Biochemist: This site on calpastatin from Oscillospiraceae mixes greasy and aromatic side chains with charged and polar ones. How does a minibinder cover the first kind while satisfying the second?

The target is: MPQNINQELLQRFVDAQDHGYEFGETYAKALDEMKQGQKMTHWIWYVFPQIQGLGKSFIAVYFSIYDLEEAVAYYQHPILGARLREITAVLLEIPSNNPWSVFGQTDARKVRSCMTLFRQAAPDDDLFSRVLYKFYRGVEDKRTLEQLHIF

The starting binder is: SEKLLKFARRFLHILYIRNGKLNYTEKELRDFLAKVKANPEKYSEFRKYFKEFSDDELVEAALALQKDGYFSQ

Modelled complex:
Amino acid sequence: MPQNINQELLQRFVDAQDHGYEFGETYAKALDEMKQGQKMTHWIWYVFPQIQGLGKSFIAVYFSIYDLEEAVAYYQHPILGARLREITAVLLEIPSNNPWSVFGQTDARKVRSCMTLFRQAAPDDDLFSRVLYKFYRGVEDKRTLEQLHIF
Amino acid sequence: SEKLLKFARRFLHILYIRNGKLNYTEKELRDFLAKVKANPEKYSEFRKYFKEFSDDELVEAALALQKDGYFSQ
């Protein structure tokens, strides 16, 4: 089977989710915190990734999704896709509809960007639009949409 | 120039992920470009740029994007 650089690069997400990255926590910790309704530790960049061009820190750039094709590959990845669907579904069960109380102000913006990206990458999956309606009045992140049309 | 910018963003992004640093010398960029050209199936997305642009043009685009501070904000 032909090897594609996109599949090789996706491994960084699996590694960070399995072991943490620098002082960030694992996917298991992120999932547990979302089940409790509040983000308490650091993991946002590799659990709810954003399209490139939005985040400017070292870690945001390292975990940025390059384009829609890579987002589709992420969604279709047997580990990453399953985890994304799992944790996104958990968000729908949180009693609060206030994303600032769940994620904090900065990370709430990142989750909106992530939901916008994956709504575009997986239009037949309604999880992402449902989170957008729950936390963001159904309003997609404009900067994410702009980056996707440039590429 | 739009095509060169798209090349440079992707080229540097891959380097950033693999090496964990933001700034590369011309030699490092040429060395990586040679590796990309040696593995055309893995890097098939770059074939269109190699048909249109010289190595010098490709390396200069990557150097210019680094200087612009694309990753520093």

Structural biologist: Mostly with its first helix, which meets target Ile5, Leu9, Phe58, Val61, Tyr62 and Tyr66, helped by its third helix and tail. All structures and binding outcomes here are computed, with nothing measured in an assay.

Biochemist: Each mutant changes the best design so far, initially the starting binder. What does R10K+R18E+Q73Y do?

Structural biologist: It is predicted to bind more weakly, with no reliable placement. Originally, binder Arg10 hydrogen-bonds to target Asn6 and rests on Tyr66, while binder Gln73 touches target Lys56. The new Glu18 might repel target Glu8, but no change is isolated.

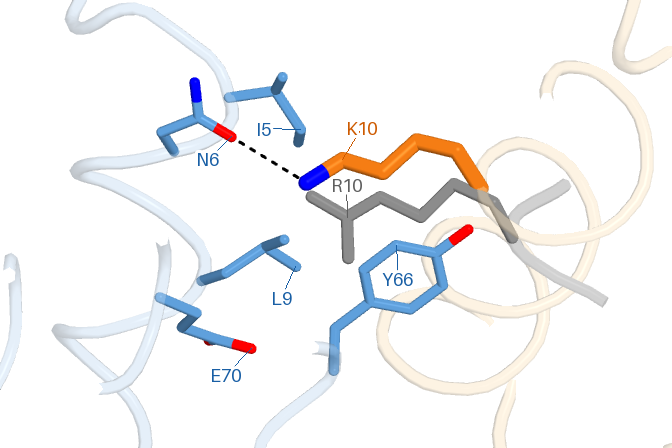
R10K near target Asn6 and Tyr66, with the old side chain gray, the new one orange and target residues blue. In every panel, a dashed line is a polar contact in that particular model; the text follows the consensus of the predictions, so the two can differ.

Biochemist: And R10Q+H13F+Q73E?

Structural biologist: Predicted binding is much weaker. In the first helix, binder His13 had hydrogen-bonded to target Ser64 and the Val61 backbone, which phenylalanine's ring cannot do. With no dependable model of the complex, though, I cannot apportion blame.

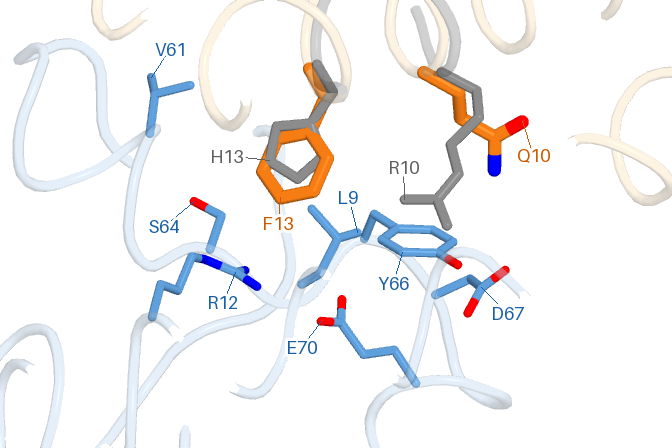
H13F and R10Q with target Arg12, Val61, Ser64 and Tyr66.

Biochemist: What about R10L+H13Y+F71P?

Structural biologist: This mutant is expected to bind more weakly, and its position is uncertain. Leucine lacks the hydrogen-bonding group of binder Arg10, and proline removes the tail's ring that lay against target Val61. Any of the three changes could matter.

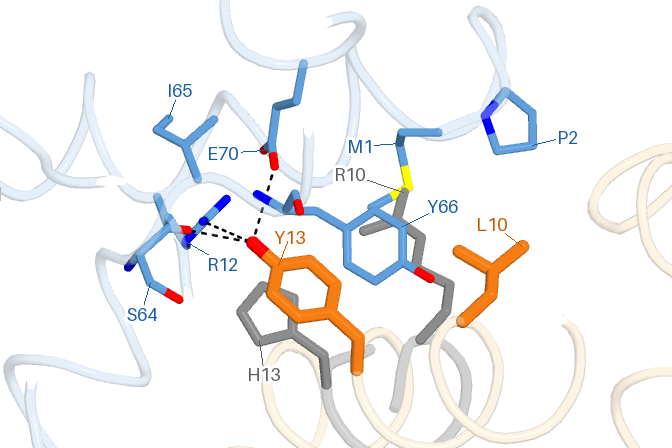
H13Y and R10L with target Arg12, Ser64 and Tyr66.

Biochemist: I14L by itself?

Structural biologist: The prediction is weaker binding, without a trustworthy arrangement. Binder Ile14, in the first helix, sits against target Ile5. Leucine is equally greasy but branches farther from the backbone, so shape may matter here.

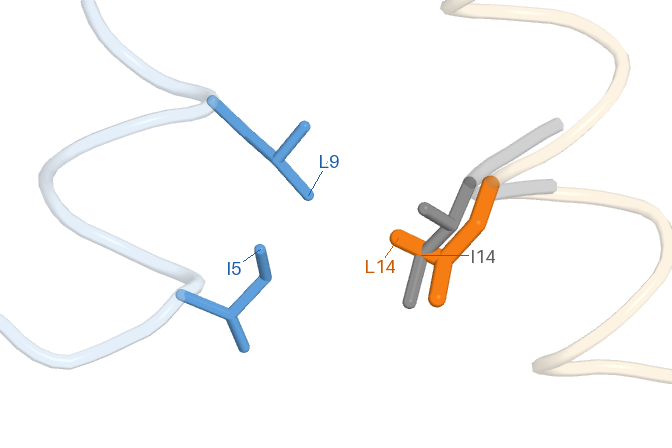
I14L beside target Ile5 and Leu9.

Biochemist: And R10K alone?

Structural biologist: Predicted binding is about unchanged, so the starting design stays. Binder Lys10 still reaches target Asn6 and Tyr66, adding a backbone hydrogen bond to the latter. Binder His13 trades its hydrogen bonds for contact with target Tyr66. A long, positive side chain of either kind seems acceptable.

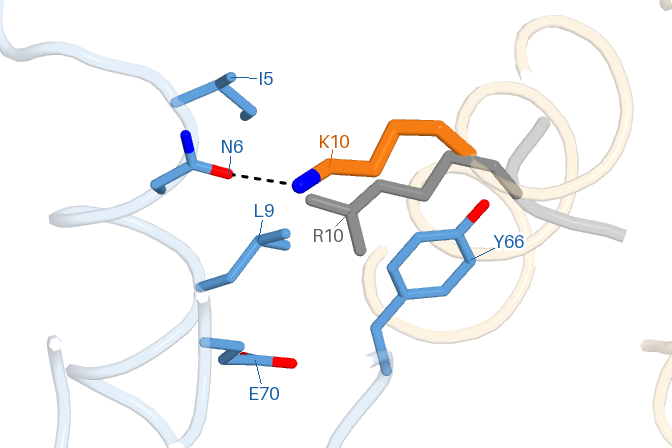
R10K with target Asn6, Tyr66 and Glu70.

Biochemist: How does R10K+E41K+K42T fare?

Structural biologist: It is predicted to bind far more weakly, with no convincing docked structure. Since R10K alone was neutral, suspicion falls on the others. Binder Glu41 had no lasting target contact, but Lys42, in the third helix, touched target Ile5 and paired with Glu8. Threonine cannot supply that charge.

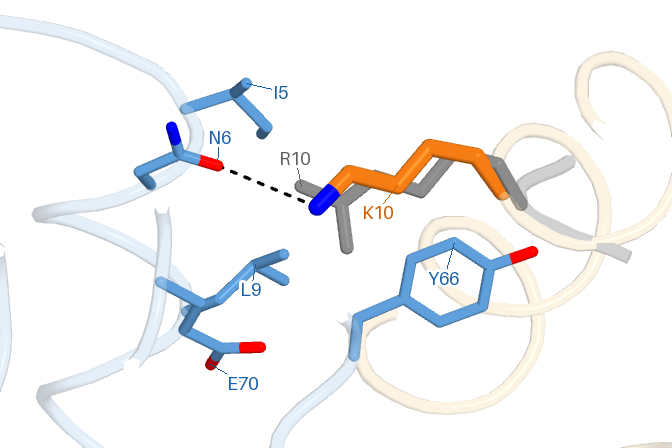
R10K near target Ile5, Asn6 and Tyr66.

Biochemist: What happens with H13F alone?

Structural biologist: It is predicted to bind much more tightly and becomes the best design so far. Binder Phe13 gives up histidine's hydrogen bonds and nestles against target Leu9, Arg12 and Tyr62, while binder Tyr49 gains a hydrogen bond to target Tyr66. Burying a nonpolar ring probably outweighs the lost polar contacts. The earlier setback with H13F evidently depended on its companion changes.

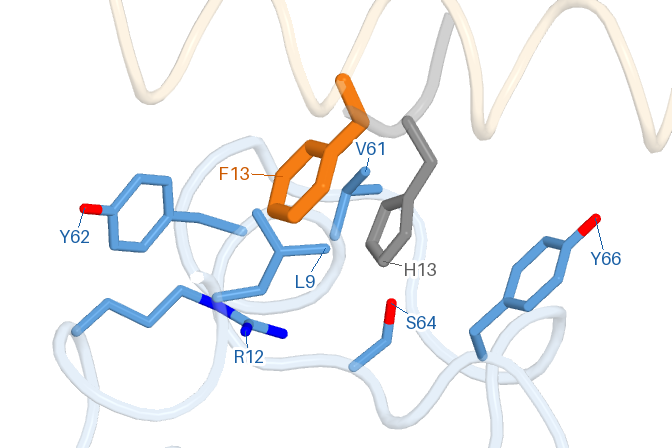
H13F among target Leu9, Arg12, Tyr62 and Tyr66.

Biochemist: With Phe13 carried forward, what does Y49Q do?

Structural biologist: Much weaker binding is predicted. Glutamine in the third helix loses the hydrogen bond to target Tyr66, the binder shifts, and its Lys6 leaves that ring too. Glutamine can hydrogen-bond, but perhaps lacks the necessary reach or bulk.

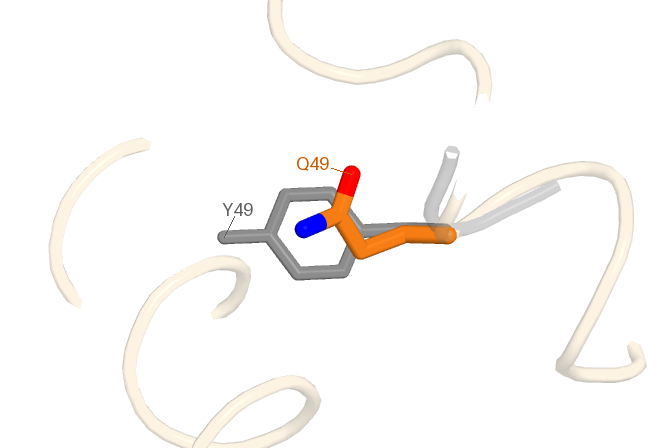
Y49Q, with the old binder laid onto the new pose and no target residue close enough to draw.

Biochemist: And R18K?

Structural biologist: That is expected to bind more weakly. In this design, binder Arg18 in the first helix forms a salt bridge with target Glu8, and lysine keeps it, so the contacts do not explain the decline.

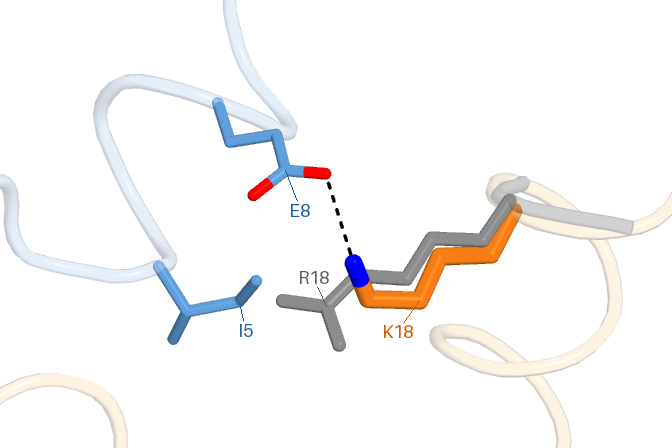
R18K beside target Ile5 and Glu8.

Biochemist: What about I14Y?

Structural biologist: The mutant is predicted to bind far more weakly. Binder Tyr14 retains isoleucine's contacts with target Ile5 and Leu9 and adds a hydrogen bond to Glu8. However, the binder moves, and its Arg10 loses a salt bridge to target Glu70. Together with I14L, this suggests a spot that suits isoleucine's particular shape.

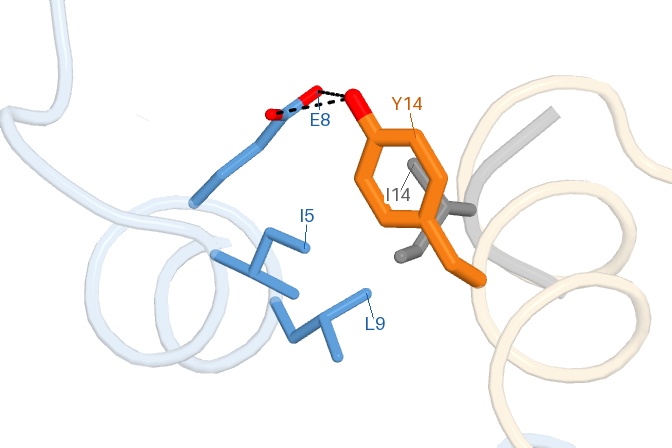
I14Y with target Ile5, Glu8 and Leu9.

Biochemist: How about K6L+K42M+F71W?

Structural biologist: Computed binding is much weaker. Binder Met42 keeps the backbone hydrogen bond to target Ile5 but loses the Glu8 salt bridge. Binder Leu6 packs against target Ile150 and Phe151 instead of Tyr66, and binder Trp71 holds target Phe58 but releases Val61. The lost charge pair is only one plausible cause.

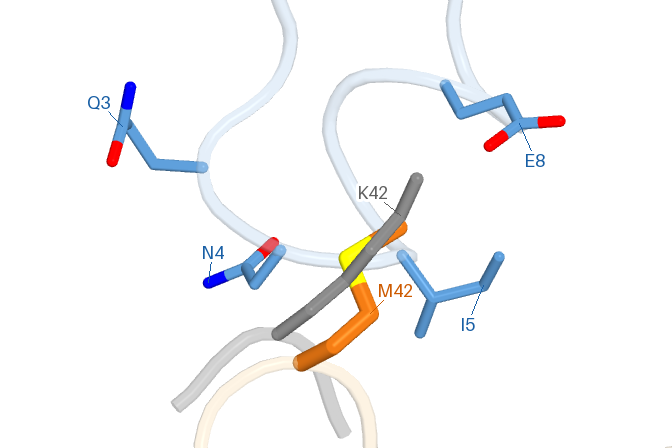
K42M near target Asn4, Ile5 and Glu8.

Biochemist: And F7H+R10S+I14M?

Structural biologist: Again the prediction is far weaker binding, and no placement is credible. Binder Phe7 only grazed target Tyr66. Serine lacks the reach and charge that binder Arg10 offered target Asn6 and Glu70, and methionine alters the shape facing Ile5 and Leu9. Their effects cannot be separated.

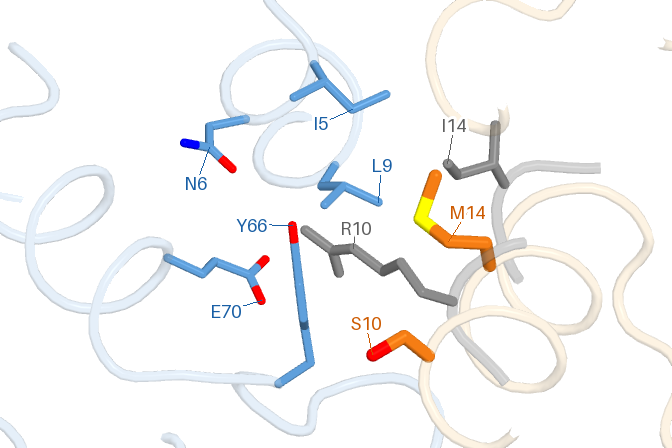
R10S and I14M with target Ile5, Asn6, Leu9 and Glu70.

Biochemist: What does R10A+Y16I+Y43R give?

Structural biologist: A design expected to bind much more weakly. As the binder shifts, its Ala10 stays on target Tyr66 but loses Asn6 and Glu70. Binder Ile16 merely brushes target Phe58 and Tyr62, where tyrosine had packed, and binder Arg43 abandons target Ile5. The losses may add up.

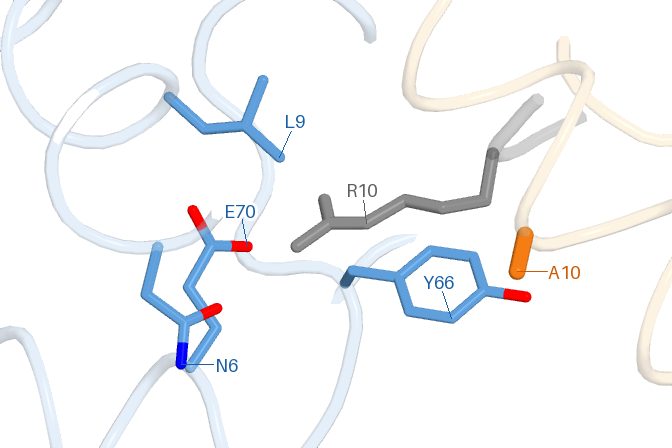
R10A with target Asn6, Tyr66 and Glu70.

Biochemist: And I17R?

Structural biologist: Predicted binding weakens sharply, leaving no well-defined complex. Binder Ile17, in the first helix, lay against target Leu9 and Tyr62. Arginine probably pays for putting charge into that greasy patch, close to the target's own positive Arg12.

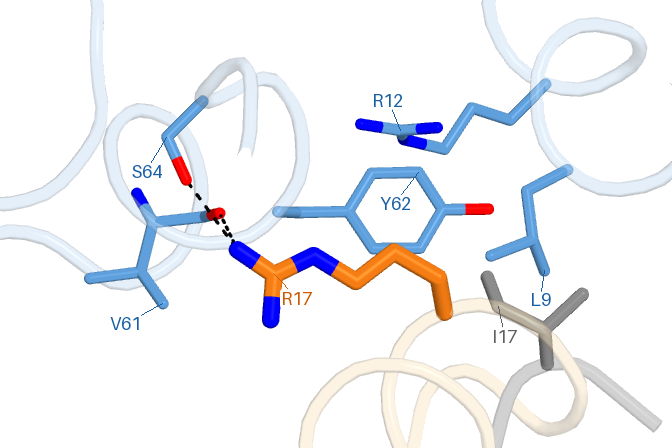
I17R among target Leu9, Arg12 and Tyr62.

Biochemist: What about Y49E?

Structural biologist: It is predicted to bind far more weakly. As with glutamine, the hydrogen bond to target Tyr66 disappears and the binder shifts. Since neutral and charged replacements both suffer, losing tyrosine seems more important than gaining charge.

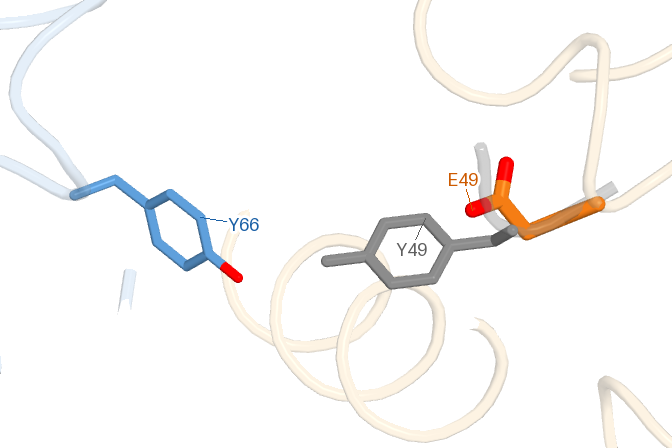
Y49E near target Tyr66.

Biochemist: How does R9K+Y16I+L22F do?

Structural biologist: Much tighter binding is predicted, making this the best design so far. Binder Leu22, in a loop, had no persistent target contact, whereas Phe22 lies across target Ser57, Phe58 and Val61. Binder Ile16 keeps target Phe58 but drops Tyr62, and binder Lys9 remains peripheral. The binder shifts, moving its Phe13 onto target Gln52 and Tyr66. The added nonpolar coverage is an attractive explanation, though no mutant isolates it.

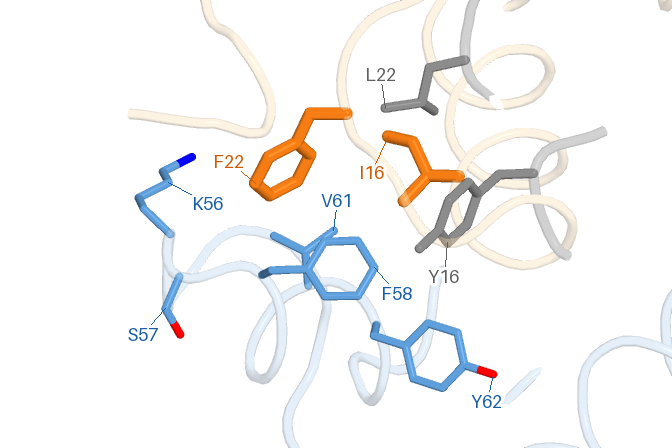
Y16I and L22F with target Ser57, Phe58, Val61 and Tyr62.

Biochemist: Keeping those changes, what about R18V+K42V+F71T?

Structural biologist: It is expected to bind more weakly. The valines remove the salt bridges from binder Arg18 and Lys42 to target Glu8, and binder Thr71 loses phenylalanine's packing on target Gln52 and Val61. New contacts from binder Gln73 apparently do not compensate.

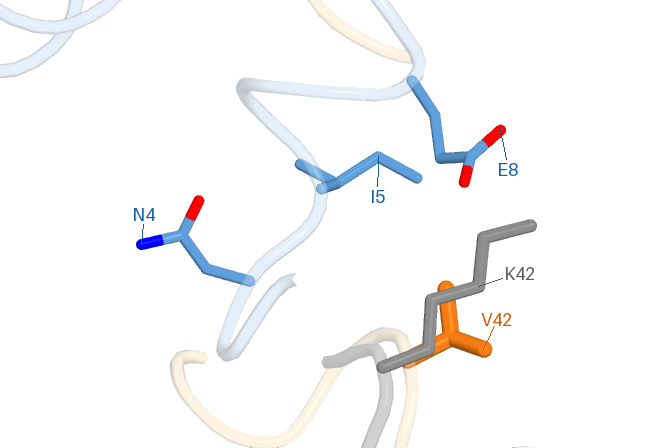
K42V beside target Asn4, Ile5 and Glu8.

Biochemist: And K9E+R10H+R18H?

Structural biologist: The calculations point to weaker binding. Binder Glu9 now rests on target Tyr66, but binder His10 loses target Asn6, and binder His18 offers target Glu8 a hydrogen bond in place of a salt bridge. Binder Glu45 also comes near the like-charged target Glu69. A poorer charge match may be responsible.

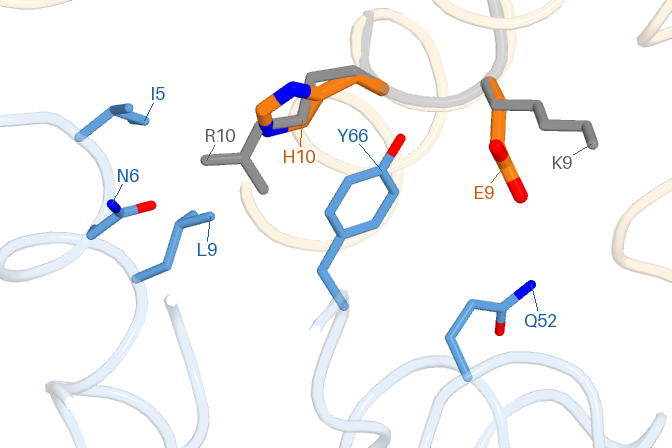
R10H and K9E with target Asn6, Gln52 and Tyr66.

Biochemist: Which design is best overall?

Structural biologist: The one carrying R9K+H13F+Y16I+L22F, predicted to bind much more tightly than the start, with a confidently modelled interface.

Its sequence is: SEKLLKFAKRFLFILIIRNGKFNYTEKELRDFLAKVKANPEKYSEFRKYFKEFSDDELVEAALALQKDGYFSQ

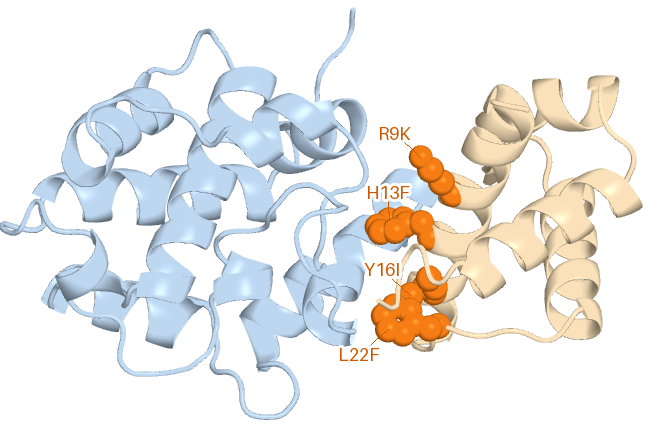
The final complex, with the target pale blue, the binder pale orange and side chains that differ from the start as orange spheres.

Biochemist: So what does this target want from a binder?

Structural biologist: The predictions favor a nonpolar center: binder Phe13 against target Gln52 and Tyr66, Ile14 against target Ile5 and Leu9, and Ile17 against target Leu9, Arg12 and Tyr62. Binder Ile16, Phe22 and Phe71 together cover target Phe58 and Val61, although their individual worth is unresolved, and binder Tyr43 adds contact with target Ile5.

Around that center, they favor long, positive side chains: arginine or lysine at binder position 10 for target Asn6 and Tyr66, and binder Arg18 and Lys42 for target Glu8. Binder Tyr49 looks worth keeping, though its hydrogen bond is absent from the final model. They disfavor leucine or tyrosine at binder position 14, arginine at 17, lysine at 18, glutamine or glutamate at 49, and combinations that strip target Glu8 of its positive partners.